Edits to a minibinder against a Rap1a domain protein

The surface that the binder covers is formed by several helices and an adjoining loop of a Rap1a immunity protein domain-containing protein from Pseudomonadota. The binder is a 66-residue minibinder that meets this surface with two helices.

Target sequence: MDWNNRKMAALLVAAAIAAWMPLAYGKICTEKDAVAADAMVDHLDSWAQVNSTFSKYGHCDDGGIAEGYSEAIARLLIDHWKALPELDKQIKLNPPLESFVRRHINSTLDTDDLAKIITLSTRSCPKGISPLCKALANAASQAEQ

Starting binder sequence: LEKLIKKEESLISQLVSLSAQIQEKMALAKNDGDEEAQADAKELKAEKRGVDKIVLQTLVDIEDAL

All structures and effects described here come from computation, and none from experiment. Each mutant is made from the baseline, meaning the best design so far, and is compared with it. The starting binder is the first baseline.

1. What happens when R49->E and L56->Y are made together in the binder's second helix? Prediction: The mutant is predicted to bind much worse. In the baseline, L56 rests against target A34 and D38, while binder R49 has no lasting contact. The mutant cannot be placed reliably on the target, so its contacts are unknown. A bulkier ring or a charge reversal near an acidic surface could be responsible, but the two edits cannot be separated. Neither is kept.

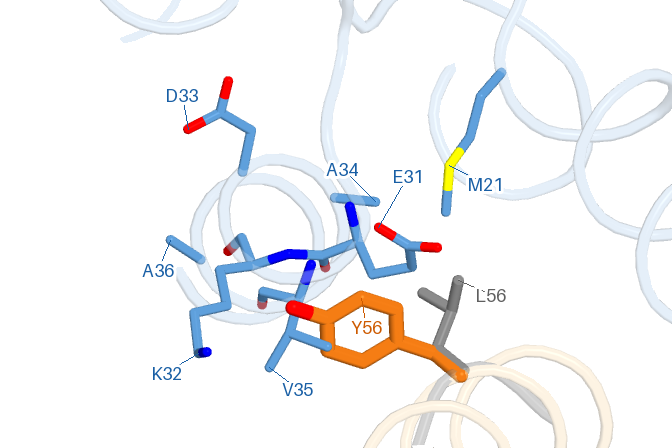
L56->Y overlaid on the earlier pose, with the old side chain in gray, the new one in orange and target residues, including E31, A34 and V35, in blue. Only one of the repeated predictions is pictured each time, with dashes for its possible hydrogen bonds; the text goes by what most predictions agree on, which may be fewer bonds.

2. How does I5->L, in the binder's first helix, affect binding? Prediction: Binding is predicted to stay about the same. The isoleucine lies against target A9, whereas the leucine has no steady partner and the binder shifts its position. This suggests that the contact with A9 contributes little. The baseline keeps I5.

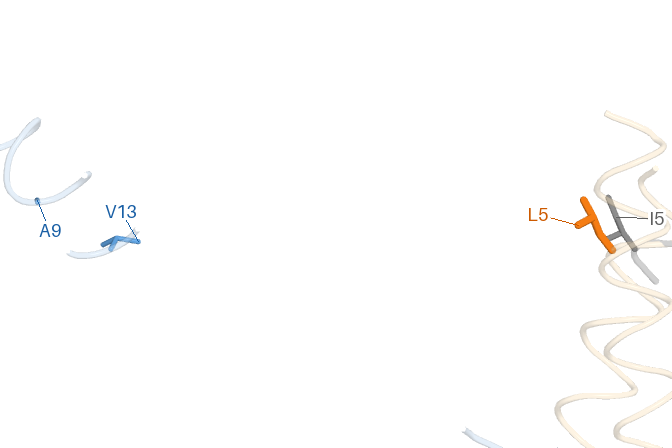
I5->L, shown with target A9 and V13.

3. What does L1->Y do in the loop at the binder's N-terminus? Prediction: This edit is predicted to impair binding severely. The leucine makes no consistent contact, and the tyrosine settles against target R6. An added contact does not explain the decline, but it shows that touching more of the target need not help. The edit is dropped.

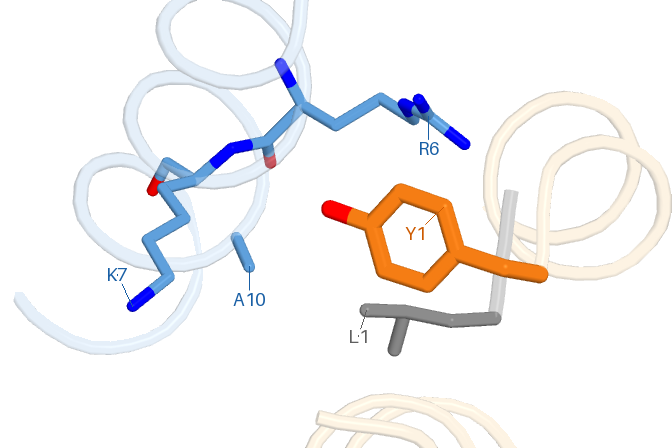
L1->Y, shown with target R6, K7 and A10.

4. How does the binder fare with L56->F alone? Prediction: It is predicted to bind far more weakly. Leucine fits against target A34 and D38, but with phenylalanine no dependable bound arrangement emerges. Both side chains are hydrophobic, so the likely difficulty is shape: a broad, rigid ring may not fit where branched leucine does. That could also apply to the tyrosine in mutant 1. L56 stays.

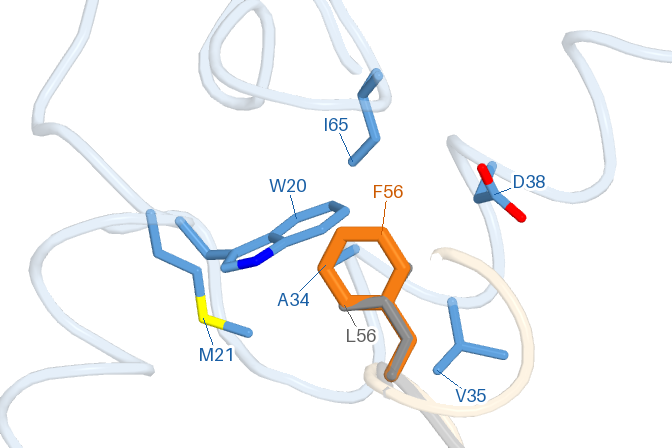
L56->F overlaid on the earlier pose, among target residues including A34, V35, D38 and I65.

5. What follows from K53->G in the binder's second helix? Prediction: The mutant is predicted to bind much worse. K53 forms salt bridges with target D38 and D42, and the glycine mutant has no reliable placement. Glycine removes the positive charge that complements these aspartates and also tends to destabilize helices, so either effect may contribute. The baseline is unchanged.

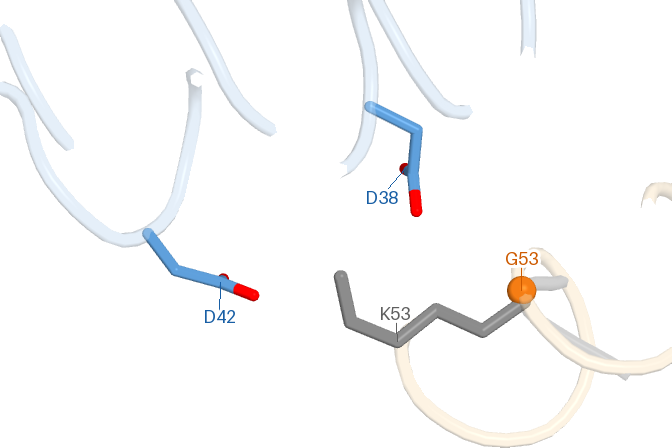
K53->G overlaid on the earlier pose, with target D38 and D42.

6. What is the effect of K45->I, in the same helix? Prediction: The edit is predicted to impair binding greatly. K45 donates a hydrogen bond to the backbone of target T108 and pairs with the charge of target D110. An isoleucine side chain can do neither, and the mutant's position on the target is uncertain. This target loop seems to need a polar, positive partner, and K45 is retained.

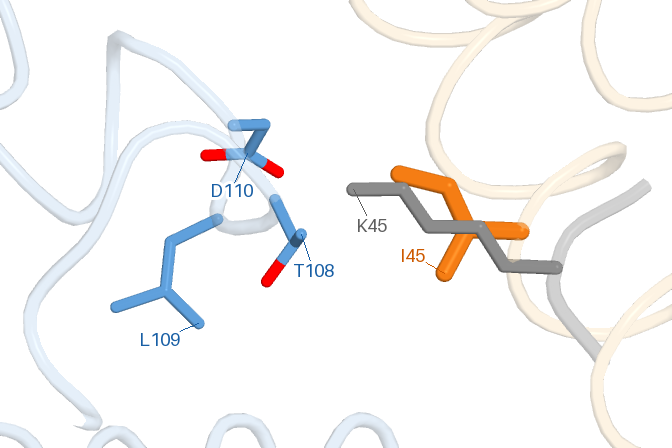
K45->I, shown with target T108, L109 and D110.

7. How do I5->E and I12->V, both in the binder's first helix, act together? Prediction: With these edits the binder is predicted to bind far more weakly. Beforehand, I5 touches target A9 and I12 has no regular partner; afterwards, no trustworthy complex is obtained. Mutant 2 loses the A9 contact without evident cost, so the added negative charge or altered packing within the binder is a more plausible cause. Neither edit can be singled out, and both are discarded.

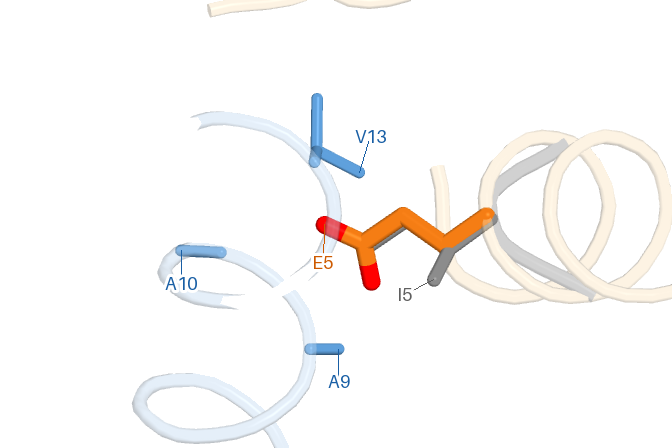
I5->E overlaid on the earlier pose, with target A9, A10 and V13.

8. What does Q38->R do in the binder's second helix? Prediction: This mutant is predicted to bind more tightly. Glutamine touches target D112 and hydrogen-bonds to it. Arginine lies against target D110 and D112, forms salt bridges with them and hydrogen-bonds to target T111. Its long, positive side chain appears well matched to this acidic patch. The binder also shifts, bringing its K30 against target T111 and its E35 near the like charge of target D112. Binder K42 loses its packing with D110 and its salt bridge to D112, and binder K45 loses its salt bridge to D110. The gains seem to outweigh these costs, and Q38->R enters the baseline.

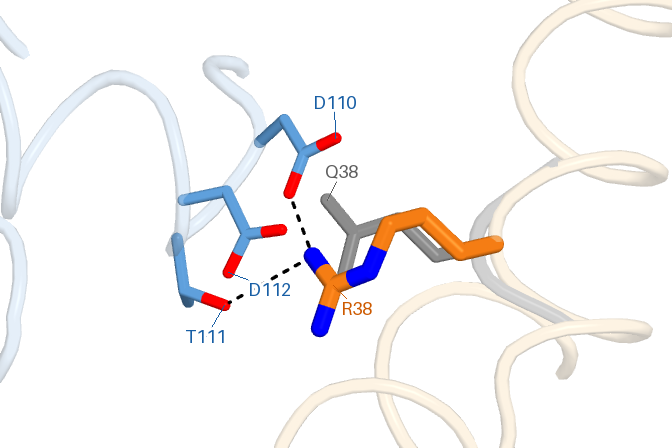
Q38->R, shown with target D110, T111 and D112.

9. What comes of K6->R in the binder's first helix? Prediction: Predicted binding is essentially unchanged. Neither side chain holds a contact with the target, and the positive charge is conserved, which probably explains the indifference. Elsewhere, binder L56 loses contact with target V35. The edit is not carried forward.

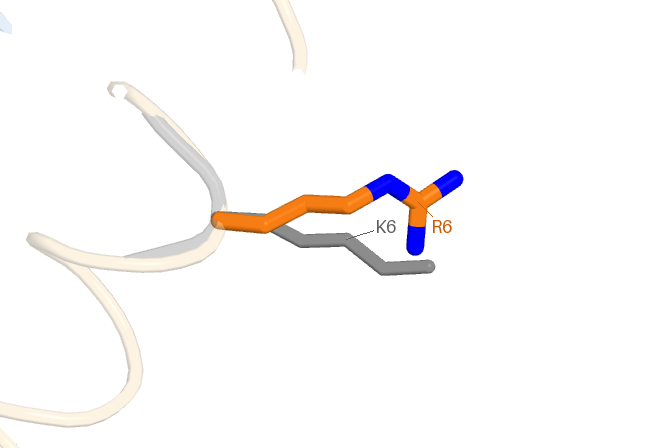
K6->R, with the old binder overlaid on the new pose and no target residue near enough to draw.

10. How does the binder respond to R38->H? Prediction: It is predicted to bind much worse. Histidine still lies against target D110 and D112, but lacks arginine's salt bridges to them and its hydrogen bond to target T111. Binder K45 regains its bridge to D110 and binder E35 moves away from D112, yet this does not compensate. Histidine is shorter and mostly uncharged at neutral pH, suggesting that the position needs charge and reach. R38 stays.

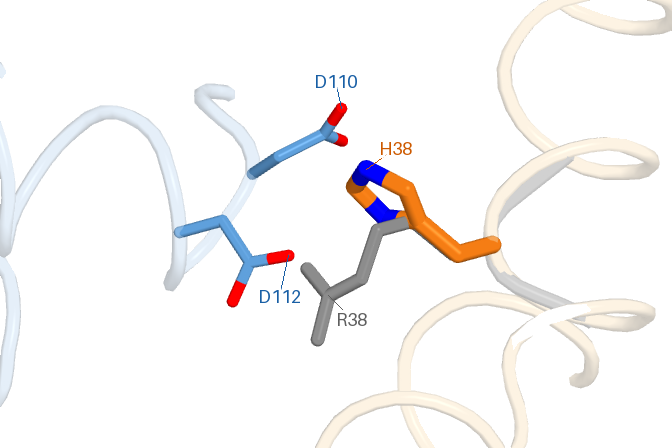
R38->H, with the old binder overlaid on the new pose beside target D110 and D112.

11. What happens with M26->K in the binder's first helix? Prediction: The edit is predicted to impair binding sharply. Methionine rests on target T108, whereas lysine hydrogen-bonds to the backbone of target S107, T108 and L109. Binder I5 regains contact with target A9, and binder K42 and K45 with target D110. However, binder R38 loses its packing and salt bridge with D110 and its hydrogen bond to target T111. The new bonds may come at the expense of a more valuable arrangement around R38. M26 is kept.

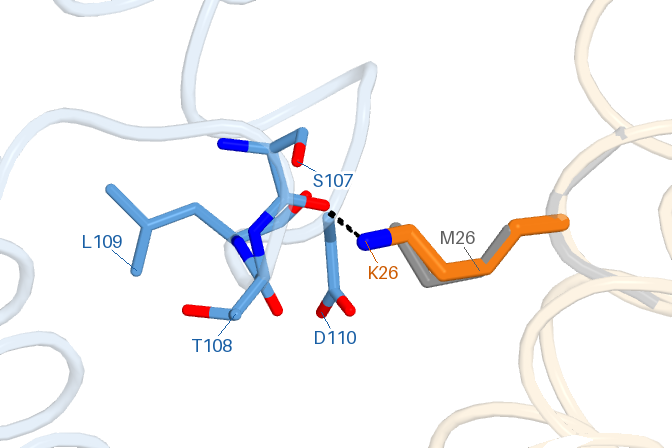
M26->K, with the old binder overlaid on the new pose beside target S107, T108, L109 and D110.

12. What do D52->N and L59->N do together in the binder's second helix? Prediction: The pair is predicted to improve binding. D52 sits near the like charge of target E67, while neutral N52 only grazes target G64. Binder position 59 lies against target E31 both before and after. Binder L56 trades target V35 for I65, binder E63 is no longer close to the charge of E31, and binder R38 loses its hydrogen bond to target T111. Reduced repulsion is a plausible explanation, as is a more polar neighbor for E31, but neither edit is tested alone. Both join the baseline.

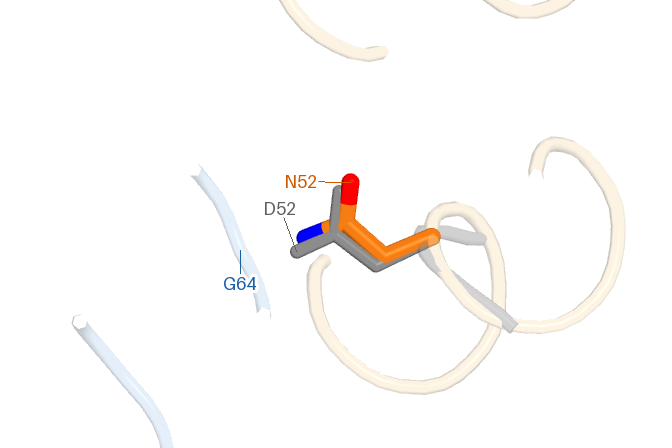
D52->N, with the old binder overlaid on the new pose near target G64.

13. How does the binder fare with R38->Q and L56->S combined? Prediction: The mutant is predicted to bind far more weakly. In the baseline, R38 bridges to target D110 and D112, and L56 nestles against target A34, D38 and I65. No convincing bound structure is found for the mutant. Loss of charge at one site and of hydrophobic bulk at the other may both matter, in unknown shares. Neither edit is adopted.

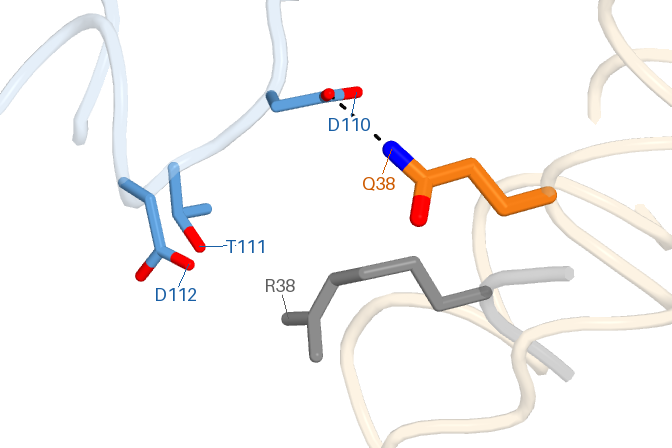
R38->Q, shown with target D110, T111 and D112.

14. What does R38->Q do by itself? Prediction: This binder is predicted to bind much worse. Glutamine offers a hydrogen bond to target D112 in place of arginine's packing and salt bridges with target D110 and D112. Together with mutants 8 and 10, this supports the inference that a long, positive side chain suits the patch better than a merely polar one. R38 remains.

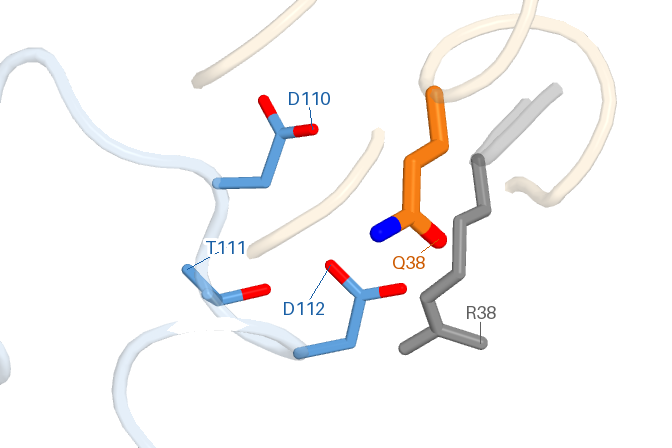
R38->Q as a single edit, with target D110, T111 and D112.

15. What is the effect of V60->N, late in the binder's second helix? Prediction: It is predicted to impair binding greatly. Valine sits against target E31, K32 and V35, while the asparagine mutant cannot be positioned with confidence. Even glutamate and lysine have nonpolar stretches in their side chains, and valine probably fits against these and V35 better than a polar amide does. The edit is dropped.

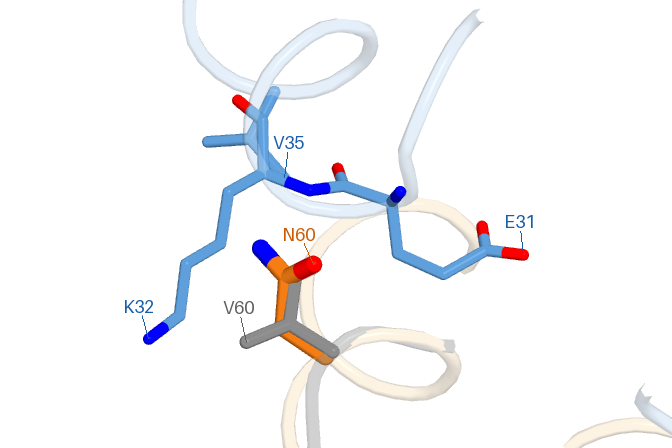
V60->N overlaid on the earlier pose, with target E31, K32 and V35.

16. What about V60->Y at the same binder position? Prediction: The tyrosine mutant is predicted to bind far more weakly. Its placement is uncertain, so nothing can be said about what replaces valine's contacts with target E31, K32 and V35. Since both a small amide and a large ring fare poorly, the site appears to prefer a compact hydrophobic side chain. V60 stays.

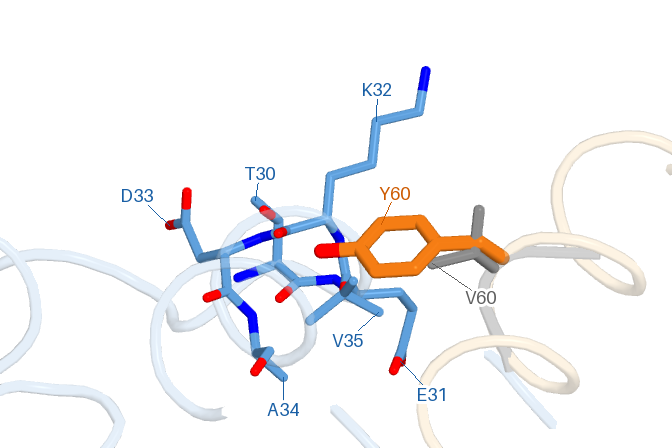
V60->Y overlaid on the earlier pose, with target residues T30 through V35.

17. What follows from R49->E in the binder's second helix together with L66->A in its terminal loop? Prediction: The mutant is predicted to bind much worse. In the current baseline, R49 forms salt bridges with target D38 and D42 and leans on target V41, while L66 just brushes target A10. The mutant yields no reliable complex. Glutamate would be expected to repel those aspartates, although its effect is not separated from that of L66->A. Both edits are left out.

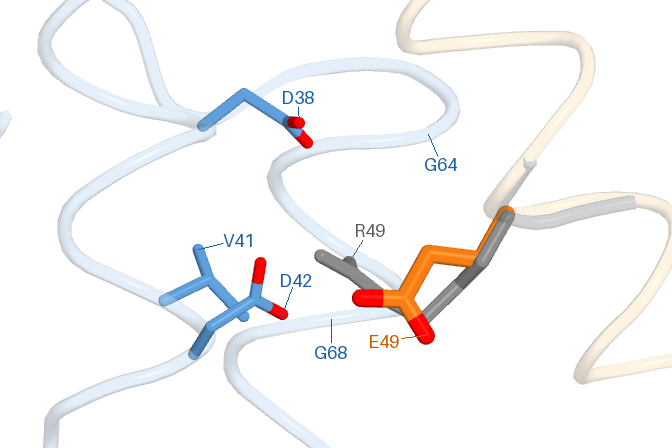
R49->E overlaid on the earlier pose, with target D38, V41, D42, G64 and G68.

18. How does S19->D, in the binder's first helix, affect binding? Prediction: The mutant is predicted to bind better. Serine has no stable contact, and aspartate lies near the like charge of target E67. That would ordinarily be unfavorable, so the contacts do not explain the gain. The edit is carried into the baseline.

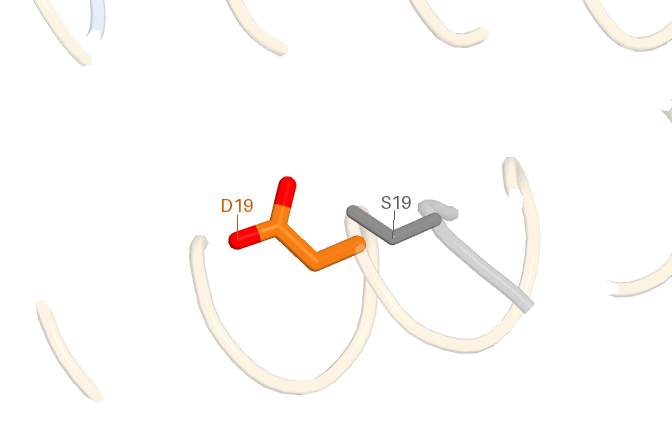
S19->D, with no target residue near enough to draw.

The best design overall carries S19->D, Q38->R, D52->N and L59->N, and is predicted to bind far more tightly than the starting binder, through a confidently modelled interface.

Final binder sequence: LEKLIKKEESLISQLVSLDAQIQEKMALAKNDGDEEARADAKELKAEKRGVNKIVLQTNVDIEDAL

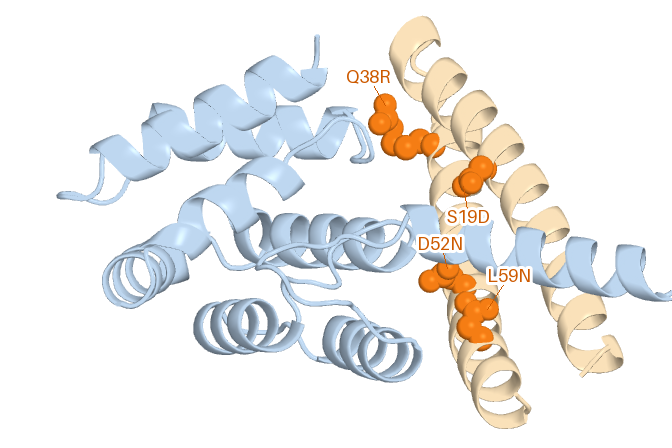
The whole final complex, with the target in pale blue, the binder in pale orange and the side chains that differ from the start as orange spheres.

For this largely acidic surface, the predictions favor a binder with long, positive side chains along its second helix. The clearest case is binder R38, facing target D110 and D112, where arginine outperforms glutamine and histidine. Binder R49 and K53 pair with target D38 and D42, and binder K45 reaches target E71 and the backbone of T108. Binder K48 pairs with target E67 and binder K30 bonds to the backbone of target E144, though neither lysine is tested by an edit.

Alongside these charges, the predictions favor nonpolar side chains of modest size: binder L56 against target A34, D38 and I65, binder V60 against target E31 and K32, and binder M26 against target T108. Asparagines at binder positions 52 and 59 are favored as a pair, and aspartate at 19 is favored for no evident reason.

In the binder, the predictions weigh against aromatic rings at 56 and 60, asparagine at 60, tyrosine at 1, and removing the positive charge at 38, 45 or 53. Glutamate at 49 is also suspect, although it appears only alongside other edits. Positive charge is not favored everywhere, as lysine at 26 shows: it seems to serve best where it reaches a target carboxylate without displacing a more valuable contact.